Side-chain substitutions in a minibinder against an arrestin-like protein

The target is an arrestin-like N-terminal domain-containing protein from Bacteroidota.

Target sequence: MIGKVKNFLGIESVKIEIDIPDRIPYDISFLAGKIIVSSKSKQTIKKITIKLIERYVRGRGKNKLINEYTVGIVEFSKPFKLEAGKSMEFSFKMPIKIVQSEMDKIGSKNFVSKGFVKIMKKLNNVKSQFRIEATAKVAGNAIPPLTKKEIKVIF

Starting binder sequence: QIVKVYKPDPHYEQDKKEVGRLLMMRIIIILALLALAAAGGPGSAALAAYLIEQANEYFDEAQRELQDEYEREKREEEDDDDDD

Folding the sequences together gives this model.
Amino acid sequence: MIGKVKNFLGIESVKIEIDIPDRIPYDISFLAGKIIVSSKSKQTIKKITIKLIERYVRGRGKNKLINEYTVGIVEFSKPFKLEAGKSMEFSFKMPIKIVQSEMDKIGSKNFVSKGFVKIMKKLNNVKSQFRIEATAKVAGNAIPPLTKKEIKVIF
Amino acid sequence: QIVKVYKPDPHYEQDKKEVGRLLMMRIIIILALLALAAAGGPGSAALAAYLIEQANEYFDEAQRELQDEYEREKREEEDDDDDD
């Protein structure tokens, strides 16, 4: 009884591990990586969704604004069964197009402009943070498992 | 396996460009006002401080309006996808 309720809520359900590079250049067309899906109990996985998210922050305090952009998305739609104590690997190649900010374009011209742009970003509290999110739709679970992993983008 | 590749957020490039343009405009205007303050006397410094405050309020509002528009467009995009 308690175990079925925990599984329905997704508490003791599927685990997702994300294997990606720590750093990527901004101008690549694809992000390649792997995910490893495992479970303590037998589960049916209906689909897996992998997203690259840019969290773009500017401003401070009450004027702080955060936009989250979906930069790329890949979905594995074929259902499969995951046996208790087993894992499966999925290699992905995500098409992406990272948008370079106007300040980053100016800062890429030379060392002096790069230093100046860094100061201006700090004064305006401008941050660009990237993460991979991997989630799975699990049969019988109301709450899909979700794993997030930060990745650094080099402009 | 069936791999489905969705297009990225269709508003991503345009929104980030518009946000970036407002940030660039704010920086340029504030730098010009600071230069005026440094070059002028005490009255110029006081005027520049006032104008910097007004510019900051304007650009904060403009950024909030862009964020509201983006969030509205993103919700509309997600509603369309839920039908799948």
């Amino acid at each position: 009884m308690i175990g079925k309720v925990k599984n329905f809520l997704g508490i003791e359900s599927v685990k997702i591990e994300i294997d990606i590079p720590d750093r990527i250049p901004y101008d690549i067309s694809f992000l390649a990586g792997k995910i490893i899906v495992s479970s303590k109990s037998k589960q049916t996985i209906k689909k897996i969704t992998i997203k690259l998210i840019e969290r773009y922050v500017r401003g401070r305090g009450k004027n702080k604004l955060i936009n989250e952009y979906t930069v790329g998305i890949v979905e594995f739609s074929k259902p499969f069964k995951l046996e208790a104590g087993k894992s499966m690997e999925f290699s992905f190649k995500m098409p992406i197009k990272i948008v370079q900010s106007e300040m980053d374009k100016i800062g890429s011209k030379n060392f002096v402009s790069k230093g100046f742009v860094k100061i201006m970003k700090k004064l305006n509290n401008v941050k660009s943070q990237f993460r991979i999110e991997a989630t799975a739709k699990v049969a019988g679970n109301a709450i899909p498992p979700l794993t997030k992993k930060e990745i650094k983008v080099i402009f | 396996q069936i791999v489905k590749v969705y297009k990225p957020d269709p508003h991503y490039e345009q929104d980030k460009k518009e946000v970036g343009r407002l940030l660039m405009m704010r920086i340029i205007i504030i730098l010009a006002l600071l230069a005026l303050a440094a070059a002028g006397g005490p009255g110029s410094a006081a005027l520049a401080a006032y104008l910097i405050e007004q510019a900051n309020e304007y650009f904060d509002e403009a950024q909030r309006e862009l964020q509201d528009e983006y969030e509205r467009e993103k919700r509309e995009e997600e509603d369309d996808d839920d039908d799948d």

All structures and outcomes described here are computed predictions, not measurements.

The first variant models leucine in place of the binder's Val3, lysine in place of Tyr6 and histidine in place of Lys16, and it is predicted to enhance binding. In the N-terminal loop, valine touches only target Phe76, whereas the longer leucine also reaches Val74 and Phe92. On the binder's strand, Lys6 replaces a hydrogen bond to target Glu75 with a salt bridge and gains a backbone hydrogen bond with Ile73. In the first helix, His16 trades a salt bridge to target Glu54 for a hydrogen bond and still lies against Tyr56 and Val99. No one substitution can take the credit, and all three pass into the baseline, the best design so far.

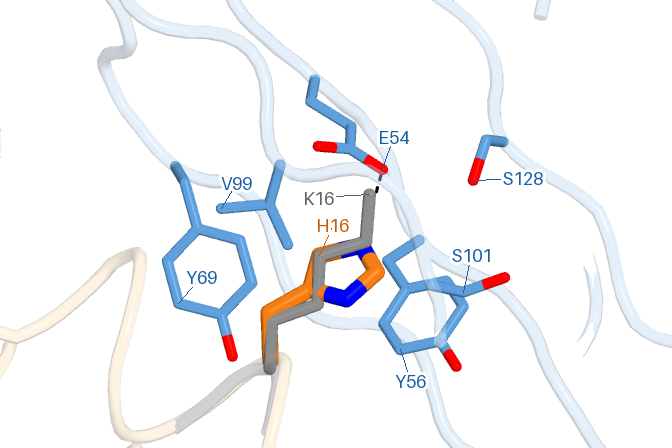
Histidine (orange) in place of binder Lys16 (gray), with target residues including Glu54, Tyr56 and Val99 in blue. Dashes in these pictures mark polar contacts in a single prediction; a bond that most other predictions lack is treated as absent in the text.

Against this baseline, serine in place of Ile27 gives a better prediction. Isoleucine, in the first helix, rests on target Met103 and Met120. Serine keeps the Met120 contact and hydrogen-bonds to target Asn124, which also gains a bond to the backbone of binder Leu23. A small polar side chain probably lets the helix settle against this asparagine. Ser27 is carried forward.

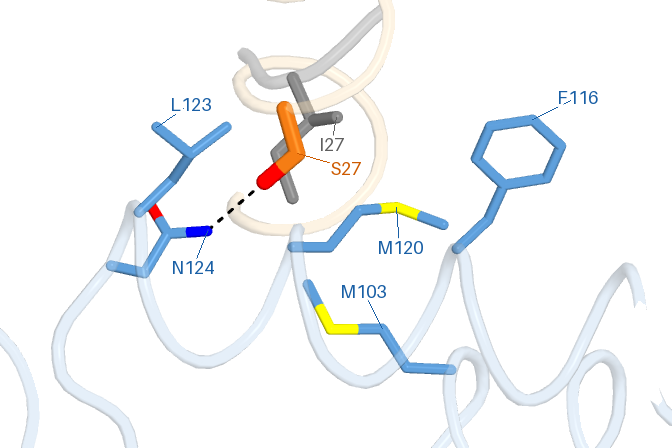
Serine in place of binder Ile27, with target Met103, Met120 and Asn124.

Once phenylalanine stands in place of Leu3, the modeled interaction is about as strong as before. The ring loses target Lys93 but spreads over more of the hydrophobic surface, reaching Ile48, Ile50 and Phe90. The wider contact brings no evident gain, and the baseline keeps leucine.

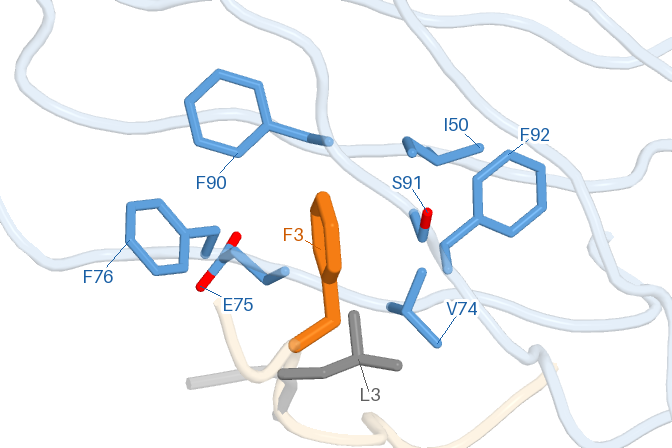
Phenylalanine in place of binder Leu3, with target Ile50, Val74, Phe76, Phe90 and Phe92.

The next variant has proline in place of Tyr70, and it is predicted to impair binding severely. From the binder's second helix, tyrosine lies against target Asn67 and Tyr69 and hydrogen-bonds to the backbone of Glu68. Proline makes no lasting contact and, lacking an amide hydrogen, may also disturb the helix. Tyr70 stays.

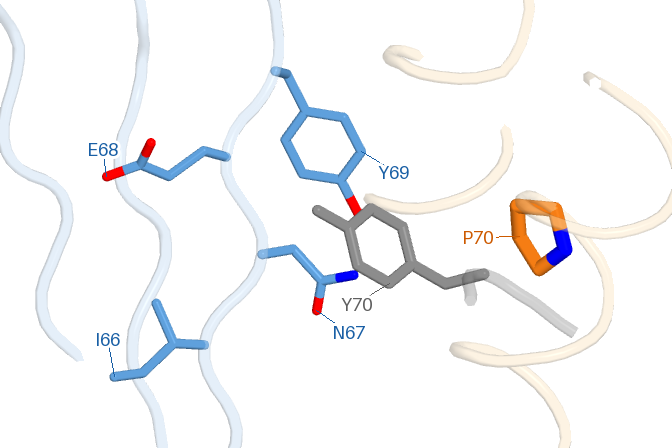
Proline in place of binder Tyr70, with target Asn67, Glu68 and Tyr69.

Relative to the baseline, glutamate in place of Leu3, arginine in place of Ser27 and threonine in place of Gln63 are predicted to be far worse. The binder can no longer be placed reliably, so only the old contacts offer clues. Glutamate would bring a charge to target Val74, Phe76 and Phe92, and arginine might crowd target Asn124, while binder Gln63 has only marginal contacts to lose. The cause is unresolved, and none of the substitutions is kept.

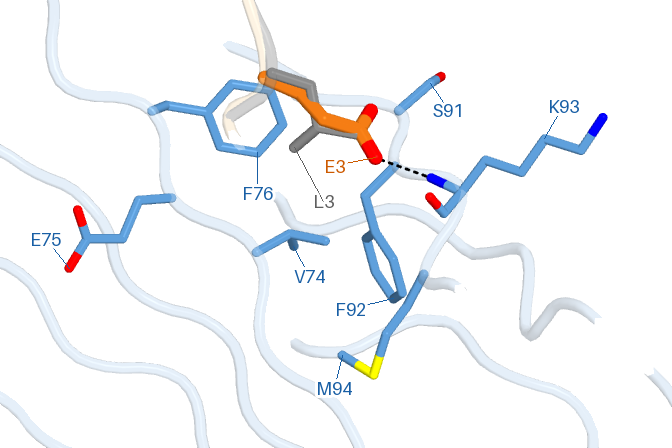
Glutamate in place of binder Leu3, with target Val74, Phe76 and Phe92.

With lysine in place of Arg26 and asparagine in place of Tyr70, the computed interaction is greatly weakened. Arg26, in the first helix, hydrogen-bonds to target Asn124, which lysine only grazes, and the backbone bond from binder Leu23 disappears too. Asn70, shorter than tyrosine and without a ring, holds no stable contact. Losses on either helix could account for the result, and the baseline stands.

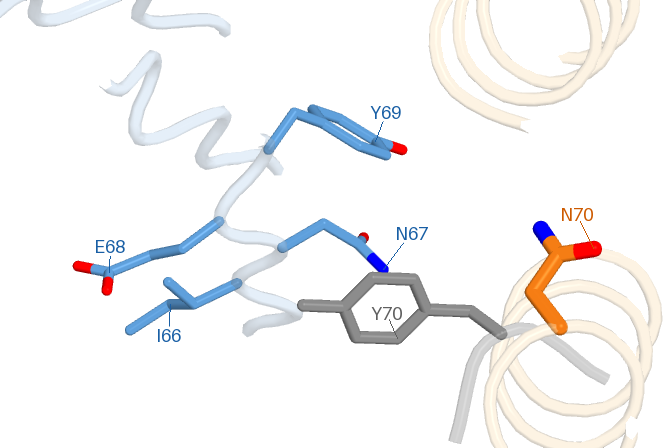
Asparagine in place of binder Tyr70, with target Asn67, Glu68 and Tyr69.

Modeled next are proline in place of Lys6 and lysine in place of His16, which sharply reduce predicted binding. Proline touches target Gly72 and Ile73 but forfeits the backbone bond with Ile73 and the salt bridge with Glu75. Binder Lys16 recovers its original salt bridge to target Glu54. Proline is the likelier cause, since it cannot donate the hydrogen bond that pairs strands, although this variant does not isolate it. Neither is retained.

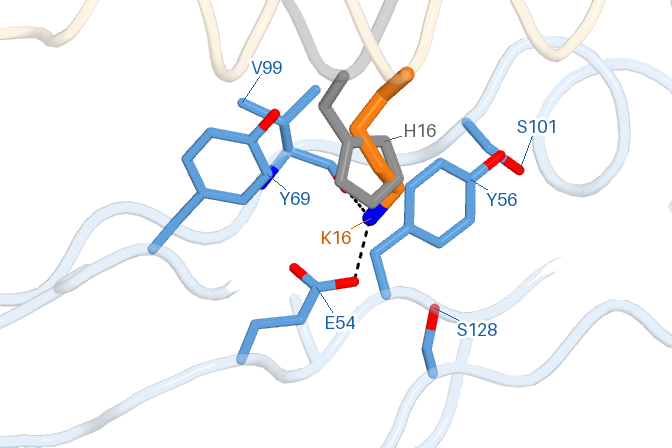
Lysine in place of binder His16, with target Glu54, Tyr56, Val99 and Ser101.

Compared with the baseline, isoleucine in place of Gly20 gives a worse prediction. Glycine, in the first helix, hardly meets the target, while isoleucine presses on target Ser101 and Met103. However, binder His16 loses target Val99, and the backbone of binder Leu23 loses its bond to target Asn124. The added bulk may prop the helix away from the surface. Glycine remains.

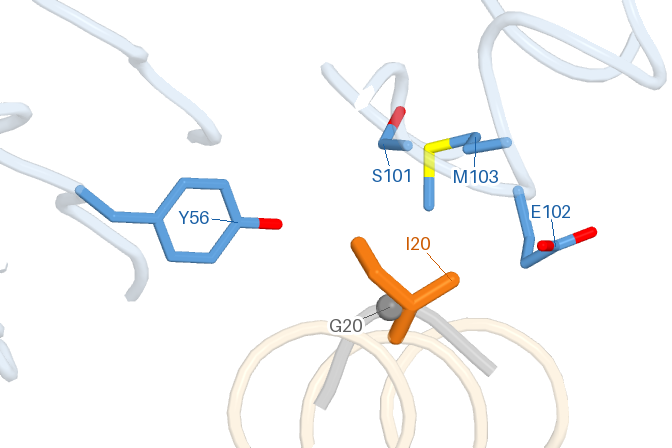
Isoleucine in place of binder Gly20, with target Tyr56, Ser101 and Met103.

Once tryptophan is in place of Gln1 and tyrosine in place of Ser27, the predicted interaction is badly undermined. At the binder's tip, tryptophan adds target Lys78 and Phe80 to glutamine's contacts with Phe76 and Phe90. Tyr27 still touches target Met120 and Asn124, but the hydrogen bonds to Asn124 from binder positions 23 and 27 are gone. That loss may outweigh the extra packing, and the pair is set aside.

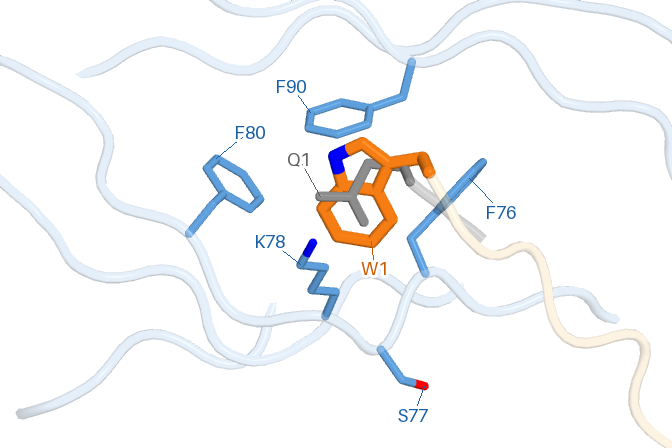
Tryptophan in place of binder Gln1, with target Phe76, Lys78, Phe80 and Phe90.

Another variant models alanine in place of both Leu3 and Lys17, and it leaves predicted binding essentially unaffected. Ala3 holds target Val74 and Phe76 but falls short of Phe92 and Lys93. In the first helix, Ala17 removes a positive charge close to target Lys105. Lost packing and relieved repulsion may cancel, or both may matter little. The baseline is unchanged.

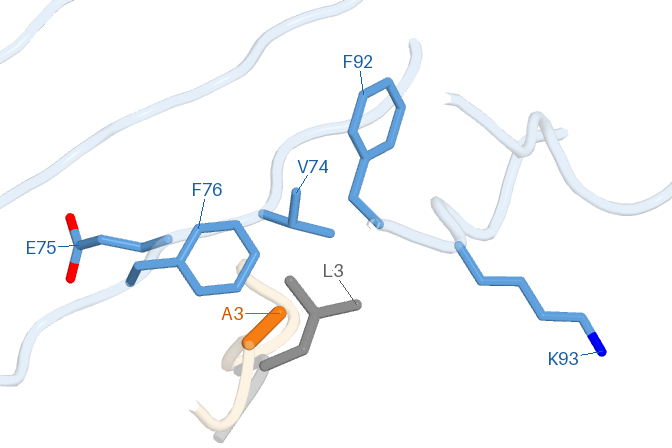
Alanine in place of binder Leu3, with target Val74, Phe76, Phe92 and Lys93.

Set against the baseline, glutamate in place of Lys4, tryptophan in place of Tyr12 and proline in place of Arg64 are computed to be far worse. No dependable bound arrangement emerges. In the baseline, Lys4 pairs its backbone with target Glu75, Tyr12 in the first helix hydrogen-bonds to target Glu54 and the backbone of Val99, and Arg64 only brushes target Asn63. Repulsion from Glu75, loss of the tyrosine hydroxyl and a kinked second helix are all plausible causes. None of the three is adopted.

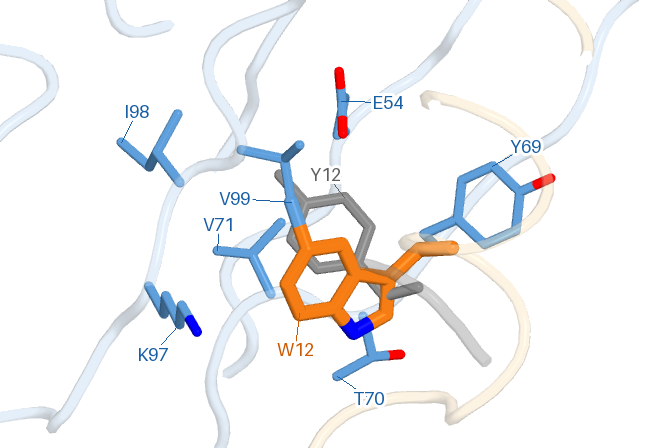
Tryptophan in place of binder Tyr12, with target Glu54, Tyr69, Val71 and Val99.

When tyrosine in place of Ser27 is the sole substitution, the modeled interaction is weakened. The ring lies against target Phe116, Met120 and Leu123, but binder positions 23, 26 and 27 all lose their hydrogen bonds to target Asn124. This polar network seems worth more than hydrophobic contact, and serine stays. The larger decline with Trp1 also present suggests that the tryptophan adds harm, which its contacts do not explain.

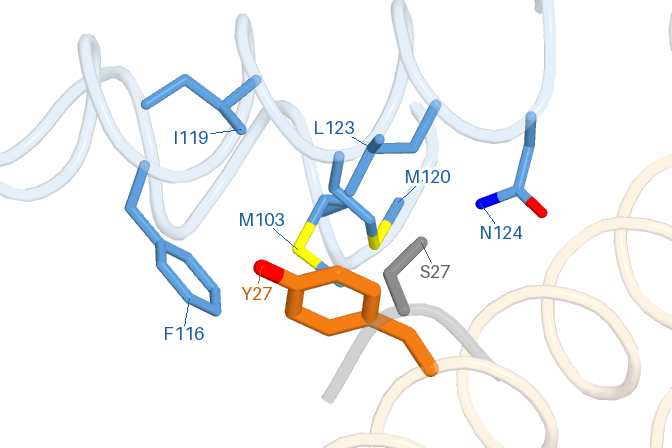
Tyrosine in place of binder Ser27, with target Phe116, Met120, Leu123 and Asn124.

Methionine in place of Pro8, tyrosine in place of His16 and glutamate in place of Gln67 are modeled together, and they greatly impair predicted binding. The binder's position on the target becomes uncertain. In the baseline, Pro8 sits in a loop skimming the target, His16 bonds to target Glu54, and Gln67 in the second helix bonds to target Arg58 and Asn67. A looser loop, an oversized ring or the loss of glutamine's hydrogen-bond donor could each contribute. The baseline stands.

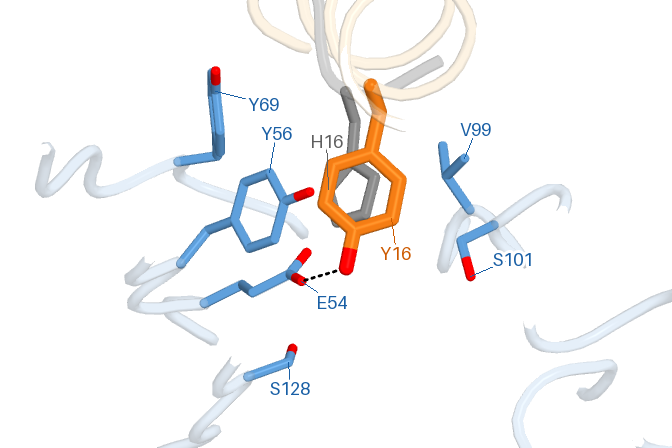
Tyrosine in place of binder His16, with target Glu54, Tyr56 and Val99.

Beside the baseline, isoleucine in place of Arg64 is predicted to be roughly equivalent. Arginine has only a glancing contact with target Asn63, and isoleucine has no persistent partner, so this second-helix side chain appears to contribute little. Arg64 is retained.

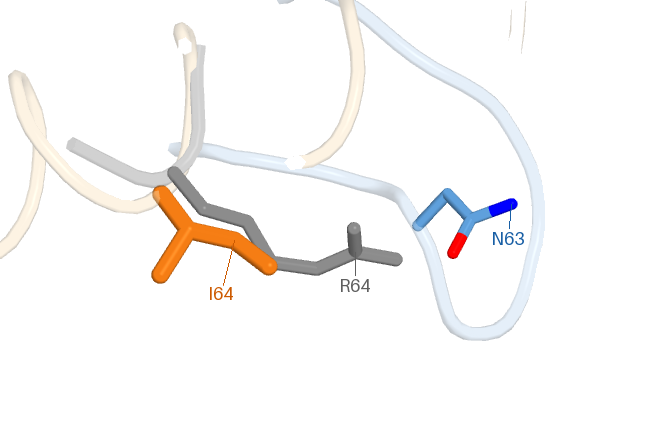
Isoleucine in place of binder Arg64, with target Asn63.

Once histidine is in place of Asp15 and alanine in place of Val19, the predicted interaction is strengthened. Both lie in the first helix. Aspartate simply rests against target Tyr69, whereas histidine also hydrogen-bonds to it, and binder His16 now touches the same ring. Alanine largely gives up valine's contacts with target Tyr56 and Arg58. Histidine may suit the tyrosine better, or the smaller Ala19 may let the helix reseat itself; their effects are not separated. Both enter the baseline.

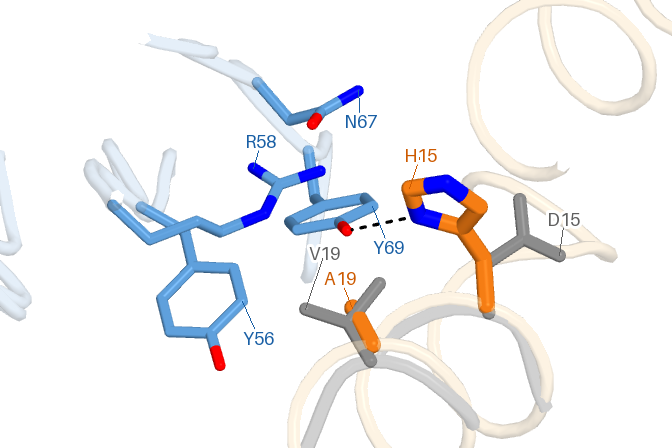
Histidine in place of binder Asp15 and alanine in place of Val19, with target Tyr56, Arg58, Asn67 and Tyr69.

The next variant carries serine in place of Gln1 and methionine in place of both Ser27 and Gln63, and it is expected to impair binding. Ser1 lets go of target Phe76, Lys78 and Phe90. Met27 touches target Phe116 and Met120, but the bonds to Asn124 from binder positions 23 and 27 vanish again. Met63 lacks the hydrogen bond that glutamine makes to target Arg58 in this baseline. Any of these losses could matter, and the variant is dropped.

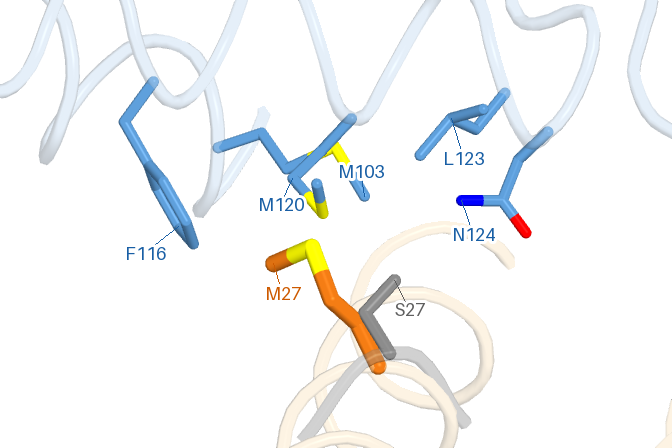
Methionine in place of binder Ser27, with target Phe116, Met120 and Asn124.

Relative to the baseline, proline in place of Lys4 and tryptophan in place of Tyr12 yield a worse prediction. Pro4 loses the backbone pairing with target Glu75, and that of binder Lys6 with target Ile73 also lapses. Trp12 keeps contact with target Tyr69, Val71 and Val99 and adds Lys97, but lacks tyrosine's hydrogen bonds to Glu54 and the Val99 backbone. Either set of missing bonds may be responsible, and neither substitution is kept.

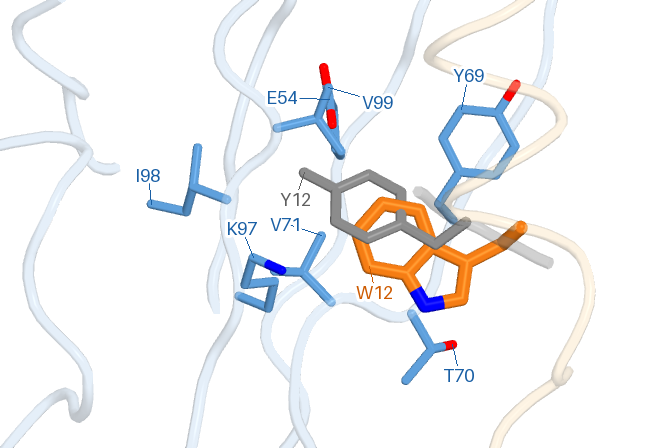
Tryptophan in place of binder Tyr12, with target Glu54, Tyr69, Val71, Lys97 and Val99.

The best design overall combines Leu3, Lys6, His15, His16, Ala19 and Ser27. Its interface is modeled with confidence, and it is predicted to bind far better than the starting design.

Final binder sequence: QILKVKKPDPHYEQHHKEAGRLLMMRSIIILALLALAAAGGPGSAALAAYLIEQANEYFDEAQRELQDEYEREKREEEDDDDDD

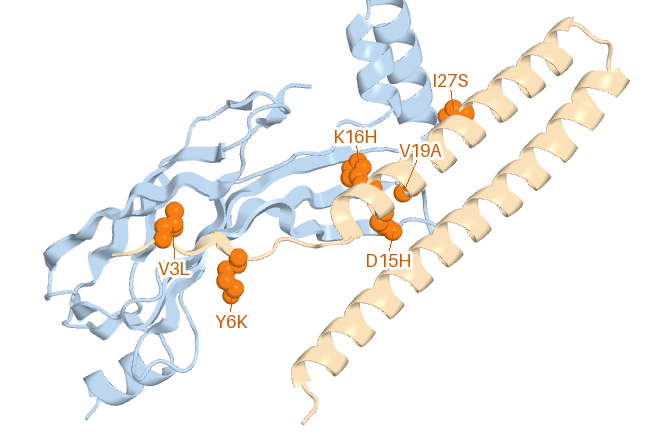
The final complex, with the target in pale blue, the binder in pale orange and the side chains that differ from the start as orange spheres.

Against this target, the predictions favor a binder strand that pairs through positions 4 and 6 with target Glu75 and Ile73, with lysine at 6 complementing the glutamate. Binder position 3 suits a nonpolar side chain facing target Val74 and Phe76, and its size seems to matter little.

Along the first helix, they favor rings that can also hydrogen-bond: Tyr12, His15 and His16, gathered around target Glu54, Tyr69 and Val99. Small residues follow, with alanine at binder position 19, supported only together with His15, and glycine at 20. The clearest single gain is serine at 27, which joins Arg26 and the Leu23 backbone in bonding to target Asn124. On the second helix, the preferred design keeps Tyr70 against target Tyr69, and Gln63 and Gln67 bonded to target Arg58.

The predictions disfavor bulk at binder positions 20 and 27 and proline at 70. On the less direct evidence of combined substitutions, they also argue against proline in the strand or at 64, tryptophan at 1 or 12, and glutamate at 3, 4 or 67. Added packing is not predicted to pay where it costs the hydrogen bonds to target Asn124.